The target is an acyl-CoA thioesterase from the Bacteroidota/Chlorobiota group.

Target sequence: MLKHVSKVRVRYADTDQMKVVYHGRYFEYFEQARGDMLRGLGLPYAEIERQGVLIVVIEAFAKYKKSLTYDDLLEIETTVREAPVAKIRIEYRVFREGDPDPFVEGYTVHSFLNAATGRPTRAPAQLIQLIEEALNVPGQRRA

Starting nanobody, numbered sequentially along the chain: DVQLVESGGGLVQPGGSLRLSCAASESISSNNAMAWYRQGPGEQRELVAVILADGNTLYADSVKGRFTISRDNAKNMVYLLMSNLRPEDTAVYYCNRLSGRPWGQGTQVTVSS

Computed backbone of the complex, before any changes:
Amino acid sequence: MLKHVSKVRVRYADTDQMKVVYHGRYFEYFEQARGDMLRGLGLPYAEIERQGVLIVVIEAFAKYKKSLTYDDLLEIETTVREAPVAKIRIEYRVFREGDPDPFVEGYTVHSFLNAATGRPTRAPAQLIQLIEEALNVPGQRRA
Amino acid sequence: DVQLVESGGGLVQPGGSLRLSCAASESISSNNAMAWYRQGPGEQRELVAVILADGNTLYADSVKGRFTISRDNAKNMVYLLMSNLRPEDTAVYYCNRLSGRPWGQGTQVTVSS
């Protein structure tokens, strides 16, 4: 599986009246984490968009186990288990630095659109290739 | 256009260590995920380790805990520190950007008593 870890410091502006991270902010953290993963692979969102493909969220899910607060240092783990064809599923686990148990878990599912027509399309070939290579563990053969 | 040079291979006893080096041009290494691959006799080339542009790493299960990939972006160098080597690690080792072409000549690692 492909895994990536992003670090995010919780800002005061991220918290709500209960002095914890507002539940909706976690989707922004997920976006940052998957953006960091793509950039780390050498294919950032901007490059995919320049190639004429838009990535749009069609499903988002978060399960809130424990609250995080101002000034916590977060480690956001993204996981991709299979290369995309028409969709990509990305999983997220949010940890506080130094704590082995996740505070939030979730996923997003994305589709790919042709930017010129707005119609569904396949994932960019370069993205598929990078993910397939990263997922290819020794002992697996490719045809 | 020769843009990748692997070095540091050799003959080593089981349990030994080697450090492989990869000199890659800026156009290959800058802002890209870099990887080490290996190819044993009669085998397909297989991915061994990946280092992302931000320093995140991935390892094949067969080498996890024994091999360490690293990079020096200022020098456009990628390294593979191999520890506790086994006969099955015998291969030609190649470096490239992830999914990159063309390949360099590679560096031979032979683990034998």
């Amino acid at each position: 599986m492909l895994k990536h870890v992003s670090k995010v410091r919780v800002r005061y502006a991220d918290t709500d009246q209960m002095k914890v991270v507002y539940h909706g902010r976690y989707f922004e953290y997920f976006e940052q984490a998957r953006g960091d993963m793509l950039r780390g692979l050498g294919l950032p969102y901007a490059e995919i968009e320049r190639q004429g493909v838009l990535i749009v969220v069609i499903e988002a899910f978060a399960k809130y186990k424990k609250s995080l607060t101002y000034d916590d240092l977060l480690e956001i783990e993204t996981t991709v288990r299979e290369a995309p064809v028409a969709k990509i599923r990305i999983e997220y686990r949010v940890f506080r630095e130094g704590d082995p148990d996740p505070f939030v878990e979730g996923y997003t599912v994305h589709s790919f659109l042709n930017a010129a027509t707005g119609r569904p399309t396949r994932a960019p070939a370069q993205l598929i290739q990078l993910i397939e290579e990263a997922l290819n563990v020794p002992g697996q053969r490719r045809a | 256009d020769v843009q990748l040079v692997e070095s540091g291979g050799g003959l080593v006893q089981p349990g030994g260590s080697l450090r492989l080096s990869c000199a890659a041009s800026e156009s290959i290494s800058s802002n890209n995920a870099m990887a080490w691959y290996r190819q044993g006799p009669g085998e397909q080339r297989e991915l061994v380790a990946v280092i992302l542009a931000d320093g995140n790493t991935l390892y094949a299960d067969s080498v996890k805990g024994r091999f360490t990939i690293s990079r020096d972006n200022a020098k456009n160098m990628v390294y593979l520190l191999m520890s506790n080597l086994r006969p099955e690690d015998t291969a030609v080792y190649y470096c490239n950007r992830l999914s990159g072409r063309p390949w360099g000549q590679g560096t031979q690692v032979t683990v034998s008593s």

All structures and outcomes described here are computational predictions for the binding interface, not measurements.

## Mutant 1: positions 52 and 59

Once the swaps leucine 52 to methionine and tyrosine 59 to leucine are introduced into CDR2, the nanobody is predicted to bind far more tightly. Met52 keeps leucine's contacts with target Gly40 and Leu41 and also reaches His4, plausibly because its chain is longer and more flexible. Leu59 grazes target Val137 and Gln140, where tyrosine had no steady contact, and binder Leu47 gains Val137. Their separate contributions are unknown, and both swaps enter the parent sequence.

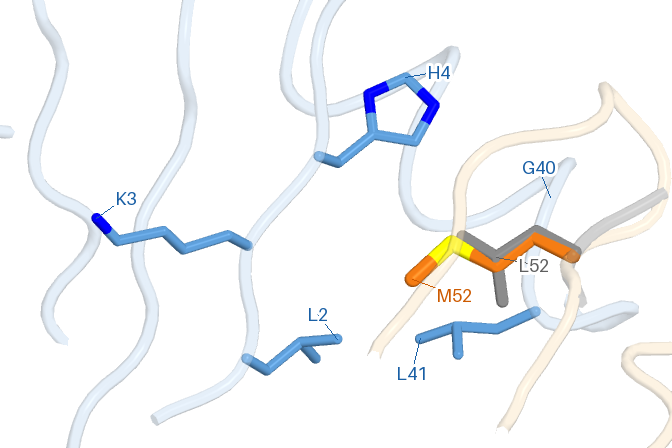
Leucine 52 to methionine near target His4, Gly40 and Leu41, with the old side chain gray, the new one orange and target residues blue. Dashes in these pictures mark polar contacts in a single prediction; the discussion ignores those that don't recur across predictions.

## Mutant 2: positions 52 and 98

Pairing methionine 52 to asparagine with leucine 98 to lysine severely impairs predicted binding. No reliable binding pose emerges. In the parent sequence, Leu98 of CDR3 rests against target Leu130 and Glu133. Both swaps put polar groups where hydrophobic side chains were packed, so either could be responsible.

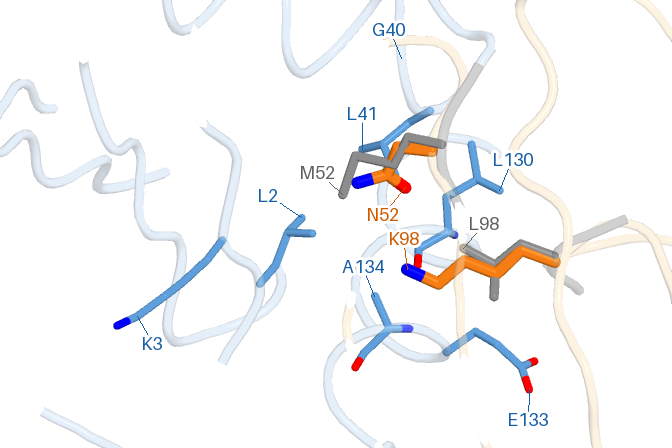
Methionine 52 to asparagine and leucine 98 to lysine, overlaid on the parent pose near target Gly40, Leu41, Leu130 and Glu133.

## Mutant 3: position 56

Compared with the parent sequence, asparagine 56 to arginine produces much looser predicted binding. Asn56 in CDR2 hydrogen-bonds to His4 and the Val5 backbone on a target strand. The mutant has no dependable pose, and arginine is probably too long to reproduce this close polar fit.

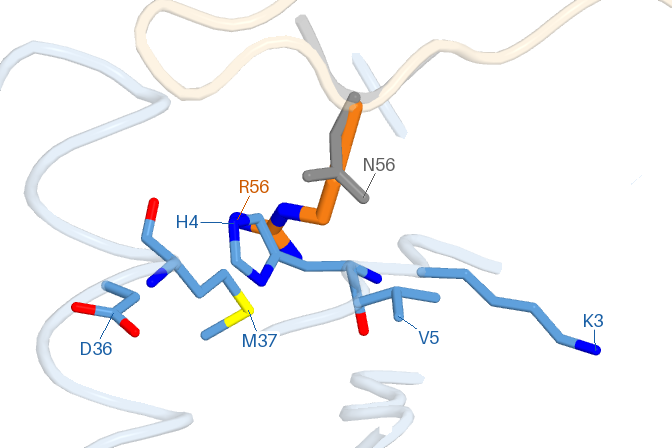
Asparagine 56 to arginine, overlaid on the parent pose near target Lys3, His4 and Val5.

## Mutant 4: position 98

When introduced into this binder, leucine 98 to glycine greatly weakens modelled binding. The complex cannot be placed with confidence. Glycine removes the side chain that lies against target Leu130 and Glu133, and may also make CDR3 more flexible.

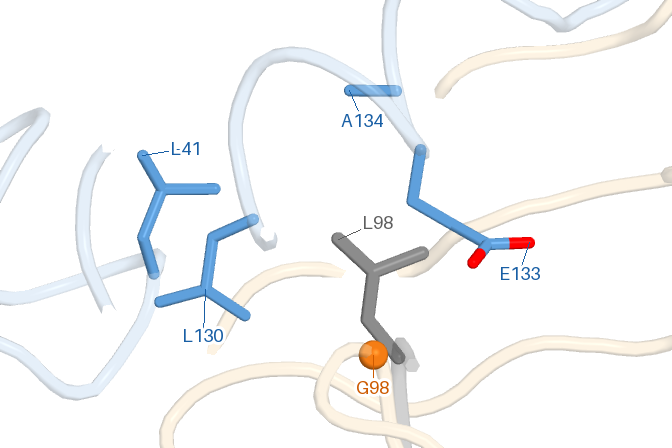
Leucine 98 to glycine, overlaid on the parent pose near target Leu130 and Glu133.

## Mutant 5: position 31

Set against the parent sequence, the asparagine 31 to lysine mutant is predicted to bind tighter. Both side chains at this CDR1 position only brush target Arg39 and Gly42, so the contacts do not explain the gain. Lys31 is carried forward.

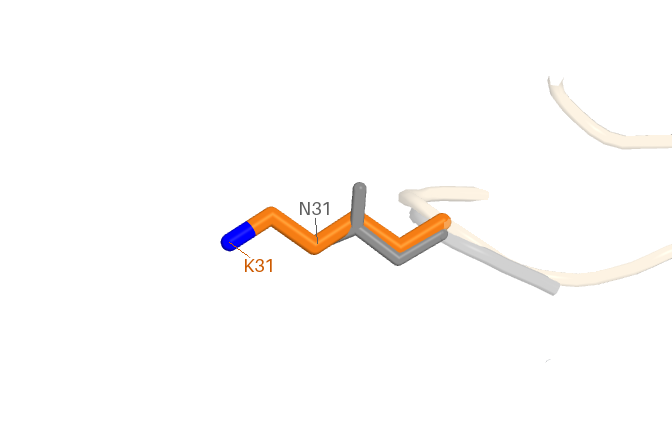
Asparagine 31 to lysine, with no target residue close enough to be drawn.

## Mutant 6: position 56

Once asparagine 56 to isoleucine is introduced, the nanobody becomes a weaker binder in the prediction. Ile56 still touches target His4, but its hydrocarbon side chain cannot hydrogen-bond, and the bonds to His4 and Val5 disappear. Binder Met52 also loses His4, and binder Leu58 loses Ala134. Packing alone appears to be a poor substitute for the amide.

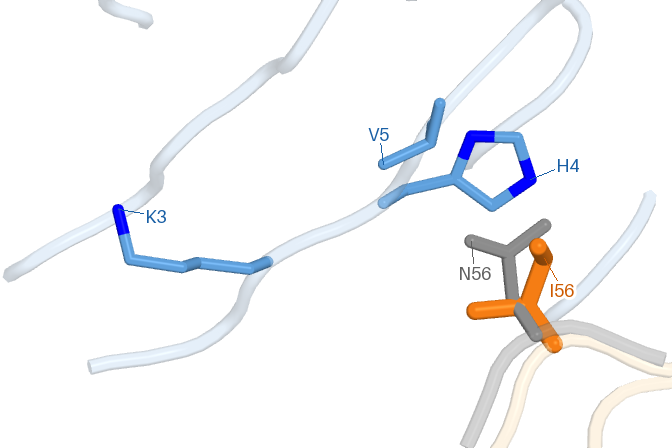
Asparagine 56 to isoleucine beside target Lys3, His4 and Val5.

## Mutant 7: positions 54 and 58

The combination of aspartate 54 to alanine and leucine 58 to isoleucine sharply impairs computed binding. No credible pose remains. Alanine cannot supply the hydrogen bond from binder Asp54 to target His4, while isoleucine changes the shape of a CDR2 side chain that meets target Leu2 and Ala134. Either change could account for the loss.

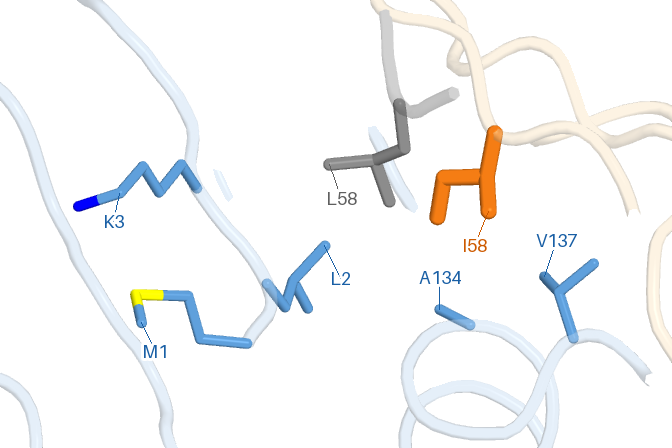
Leucine 58 to isoleucine near target Leu2, Ala134 and Val137.

## Mutant 8: position 98

Leucine 98 to valine, when compared with the parent sequence, produces far looser predicted binding. Val98 contacts the same target residues, Leu130 and Glu133, so the contacts alone do not explain the drop. The shorter side chain, branched next to the backbone, may fill the space less well.

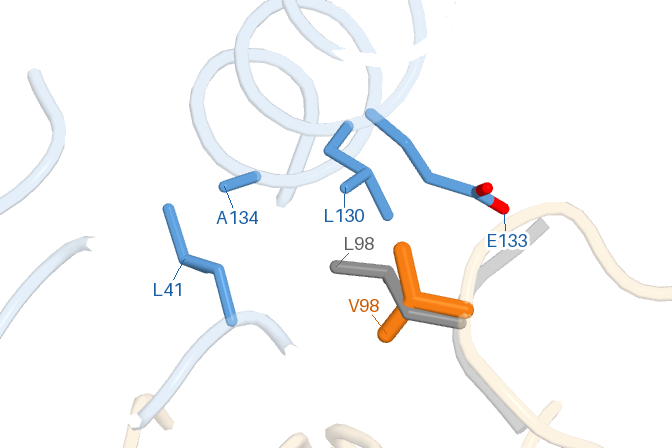
Leucine 98 to valine beside target Leu130 and Glu133.

## Mutant 9: positions 33 and 50

Introduced together, alanine 33 to arginine and valine 50 to histidine strongly impair predicted binding. The mutant finds no convincing pose. In the parent sequence, Ala33 of CDR1 sits against target Leu41, while Val50 of CDR2 has no steady contact. Larger, polar side chains may crowd this region, although neither swap is tested alone.

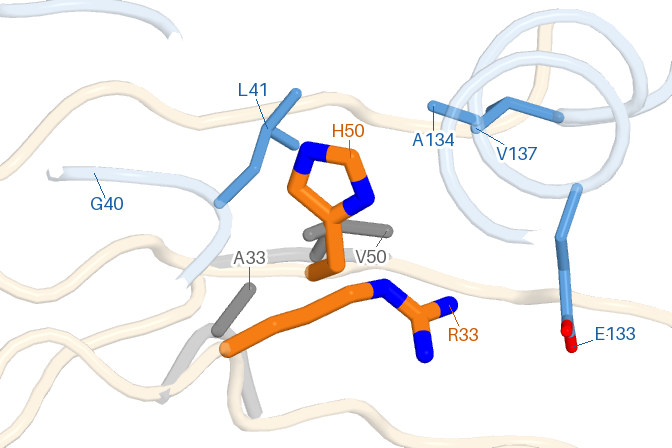
Alanine 33 to arginine and valine 50 to histidine, overlaid on the parent pose near target Leu41, Ala134 and Val137.

## Mutant 10: position 98

Between the leucine 98 to phenylalanine mutant and the parent sequence, the mutant is expected to bind more weakly. The ring keeps target Leu130 and Glu133 and adds Leu41 and Ala134, yet the wider contact brings no benefit. The loss is milder than with glycine or valine, suggesting that the site suits leucine's shape and tolerates extra bulk better than too little.

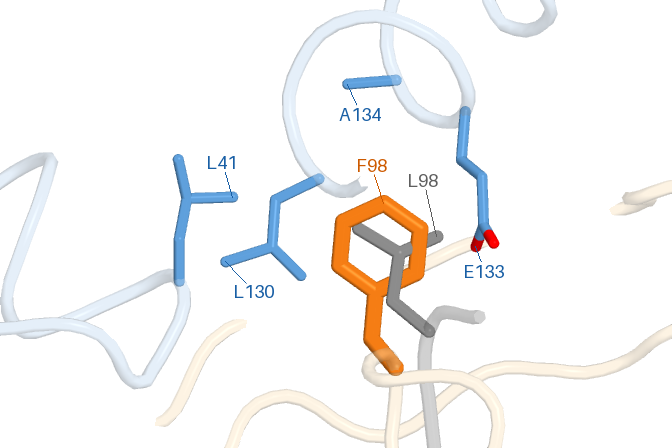
Leucine 98 to phenylalanine among target Leu41, Leu130, Glu133 and Ala134.

## Mutant 11: positions 50 and 99

Once valine 50 to isoleucine and serine 99 to arginine are introduced, predicted binding is about the same. Ile50 now reaches target Ala134 and Val137, while binder Leu58 loses Ala134. In CDR3, Arg99 keeps target Gln129 and forms a salt bridge with Glu133 in place of serine's backbone hydrogen bond. These gains and losses may cancel, and neither swap is kept.

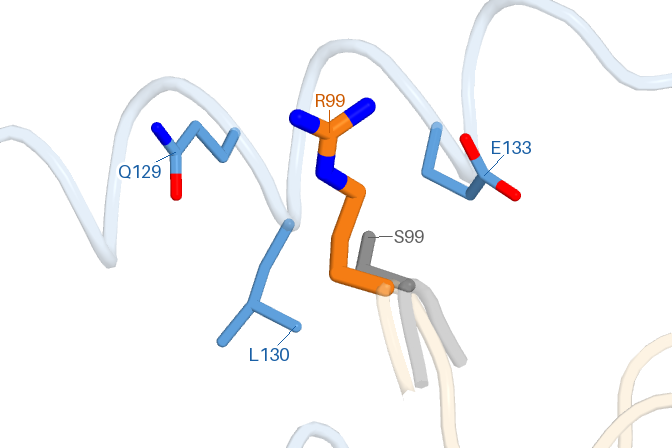
Serine 99 to arginine near target Gln129, Leu130 and Glu133.

## Mutant 12: position 33

Alanine 33 to valine merits a look because it greatly impairs predicted binding. Val33 still meets target Leu41, but framework Tyr37 of the binder loses its hydrogen bond and packing with Glu133, and binder Met52 loses His4. Binder Leu58 and Leu59 instead engage target Gln140. The added bulk seems to shift the nanobody away from its earlier fit.

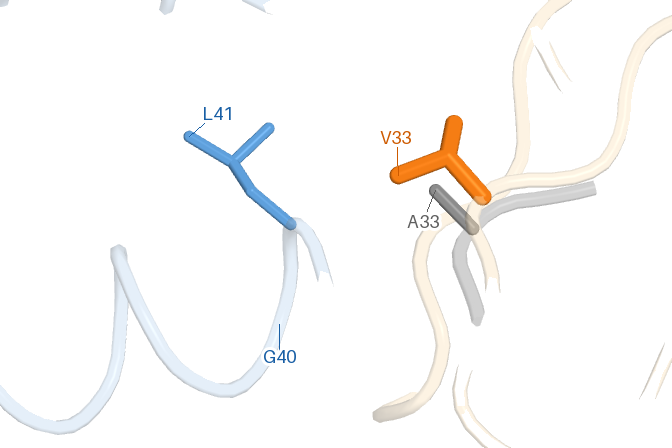
Alanine 33 to valine beside target Gly40 and Leu41.

## Mutant 13: positions 56 and 99

Relative to the parent sequence, asparagine 56 to isoleucine with serine 99 to glutamine produces looser modelled binding. Gln99 adds hydrogen bonds to target Glu133 and the Gln129 backbone, and binder Leu59 and Asp61 gain contacts near the target's C terminus. However, Ile56 again lacks the bonds to target His4 and Val5, and binder Met52 and Leu58 lose the same contacts as in mutant 6. Glutamine does not rescue the isoleucine swap.

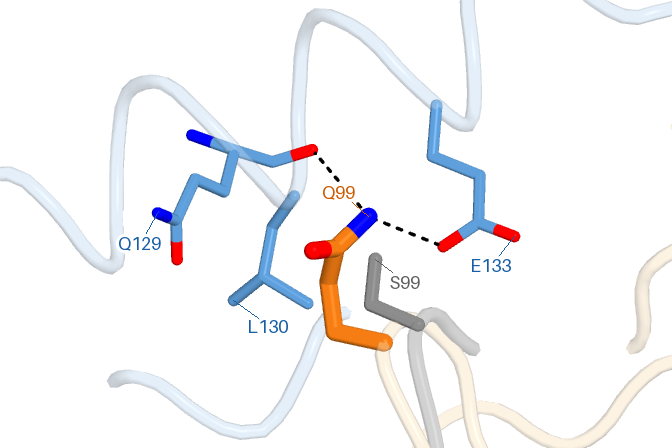
Serine 99 to glutamine near target Gln129, Leu130 and Glu133.

## Mutant 14: position 52

When introduced into this binder, methionine 52 to alanine severely weakens predicted binding. No trustworthy pose is found. A methyl group is presumably too short to span target His4, Gly40 and Leu41, and this single swap suggests that the interface depends on a sizeable side chain here.

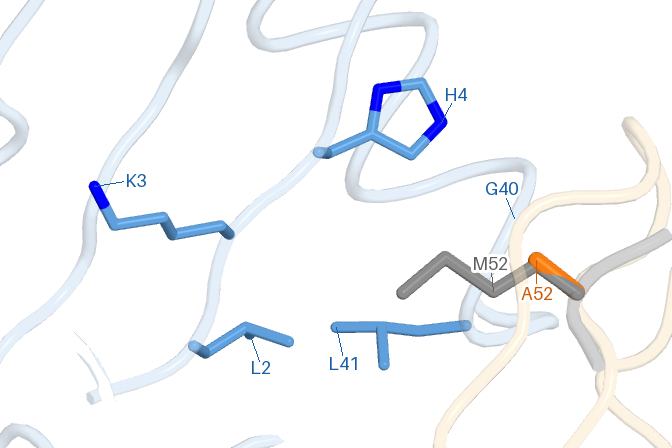
Methionine 52 to alanine near target His4, Gly40 and Leu41.

## Mutant 15: positions 31 and 58

The mutant combining lysine 31 to valine and leucine 58 to aspartate is predicted to bind far more weakly than the parent sequence. Its pose is uncertain. Aspartate brings a charge to the nonpolar target residues Leu2 and Ala134, a likely cost, but the previously favorable Lys31 is lost at the same time.

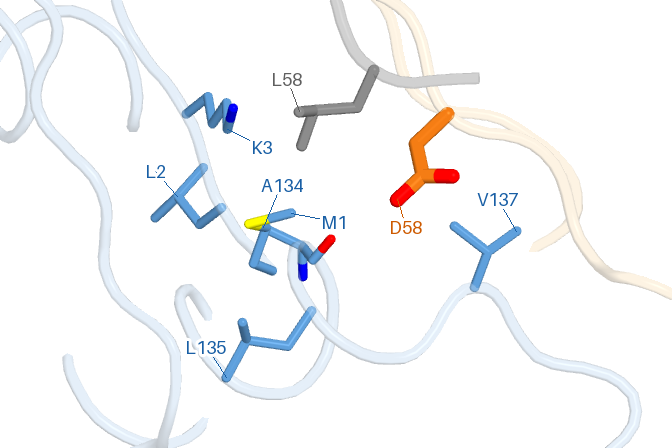
Leucine 58 to aspartate near target Leu2, Ala134 and Val137.

## Mutant 16: position 99

Once serine 99 to alanine is introduced, the nanobody becomes a tighter binder in the model. Ala99 keeps target Gln129 and rests against Glu133, without serine's backbone hydrogen bond. Binder Asp61 gains target Gly139, while binder Leu58 loses its packing against Ala134. A small nonpolar group may sit more easily on this helix than a hydroxyl does. Ala99 joins the parent sequence.

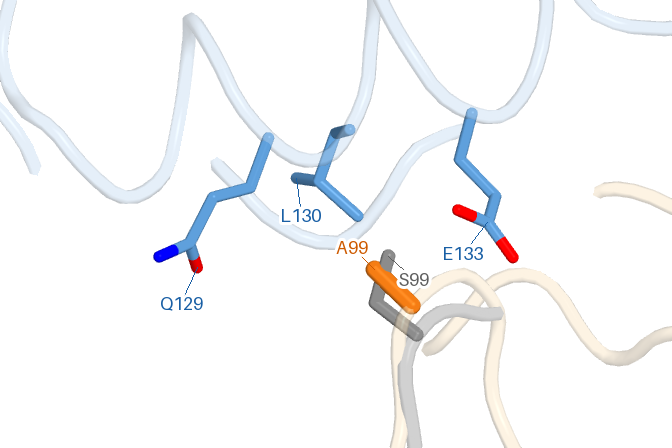
Serine 99 to alanine beside target Gln129, Leu130 and Glu133.

## Mutant 17: positions 52 and 58

Combining methionine 52 to serine with leucine 58 to methionine heavily impairs computed binding. The mutant has no well-supported pose. Binder Leu58 by now only skims the target's N terminus, Ala134 and Val137. Serine, like alanine, probably cannot cover target His4, Gly40 and Leu41, although the effect of Met58 is not isolated.

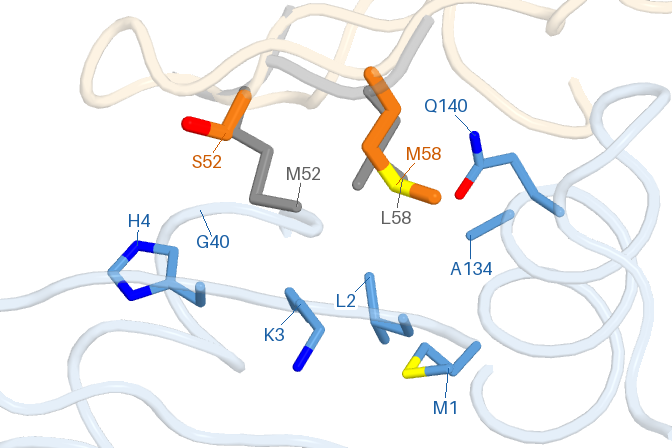
Methionine 52 to serine and leucine 58 to methionine near target Leu2, His4, Gly40 and Ala134.

## What the predictions favor

The best design is mutant 16, which carries Lys31, Met52, Leu59 and Ala99. It has a confidently modelled interface and is predicted to bind far better than the starting nanobody.

Final sequence: DVQLVESGGGLVQPGGSLRLSCAASESISSKNAMAWYRQGPGEQRELVAVIMADGNTLLADSVKGRFTISRDNAKNMVYLLMSNLRPEDTAVYYCNRLAGRPWGQGTQVTVSS

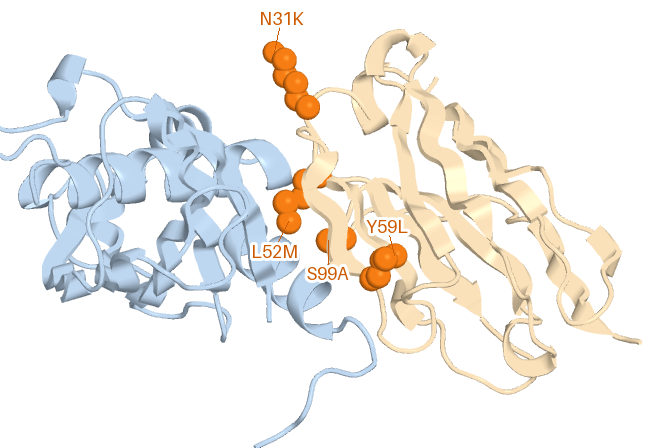
The final complex, with the target pale blue, the binder pale orange and the side chains that differ from the start as orange spheres.

At the target's N-terminal strand, the predictions favor short polar partners: binder Asn56 hydrogen-bonds to His4 and Val5, and Asp54 to His4. Around target Gly40 and Leu41, they favor a long hydrophobic side chain at binder position 52 and a small alanine at 33, with Ala53 making a backbone hydrogen bond to Gly40.

Along the target helix from Gln129 to Ala134, they favor leucine at binder position 98 and alanine at 99, while framework Tyr37 hydrogen-bonds to Glu133. Framework Glu46, Leu47, Ala60 and Asp61 meet the target loop from Val137 to Gly139. Lysine is preferred at binder position 31 for unclear reasons, and Leu58 is a cautious choice because it is only ever changed in paired swaps.

The predictions argue against shrinking binder position 52, enlarging 33, replacing the amide at 56, or reshaping Leu98. Added contacts, even a salt bridge, do not by themselves mean tighter predicted binding on this target.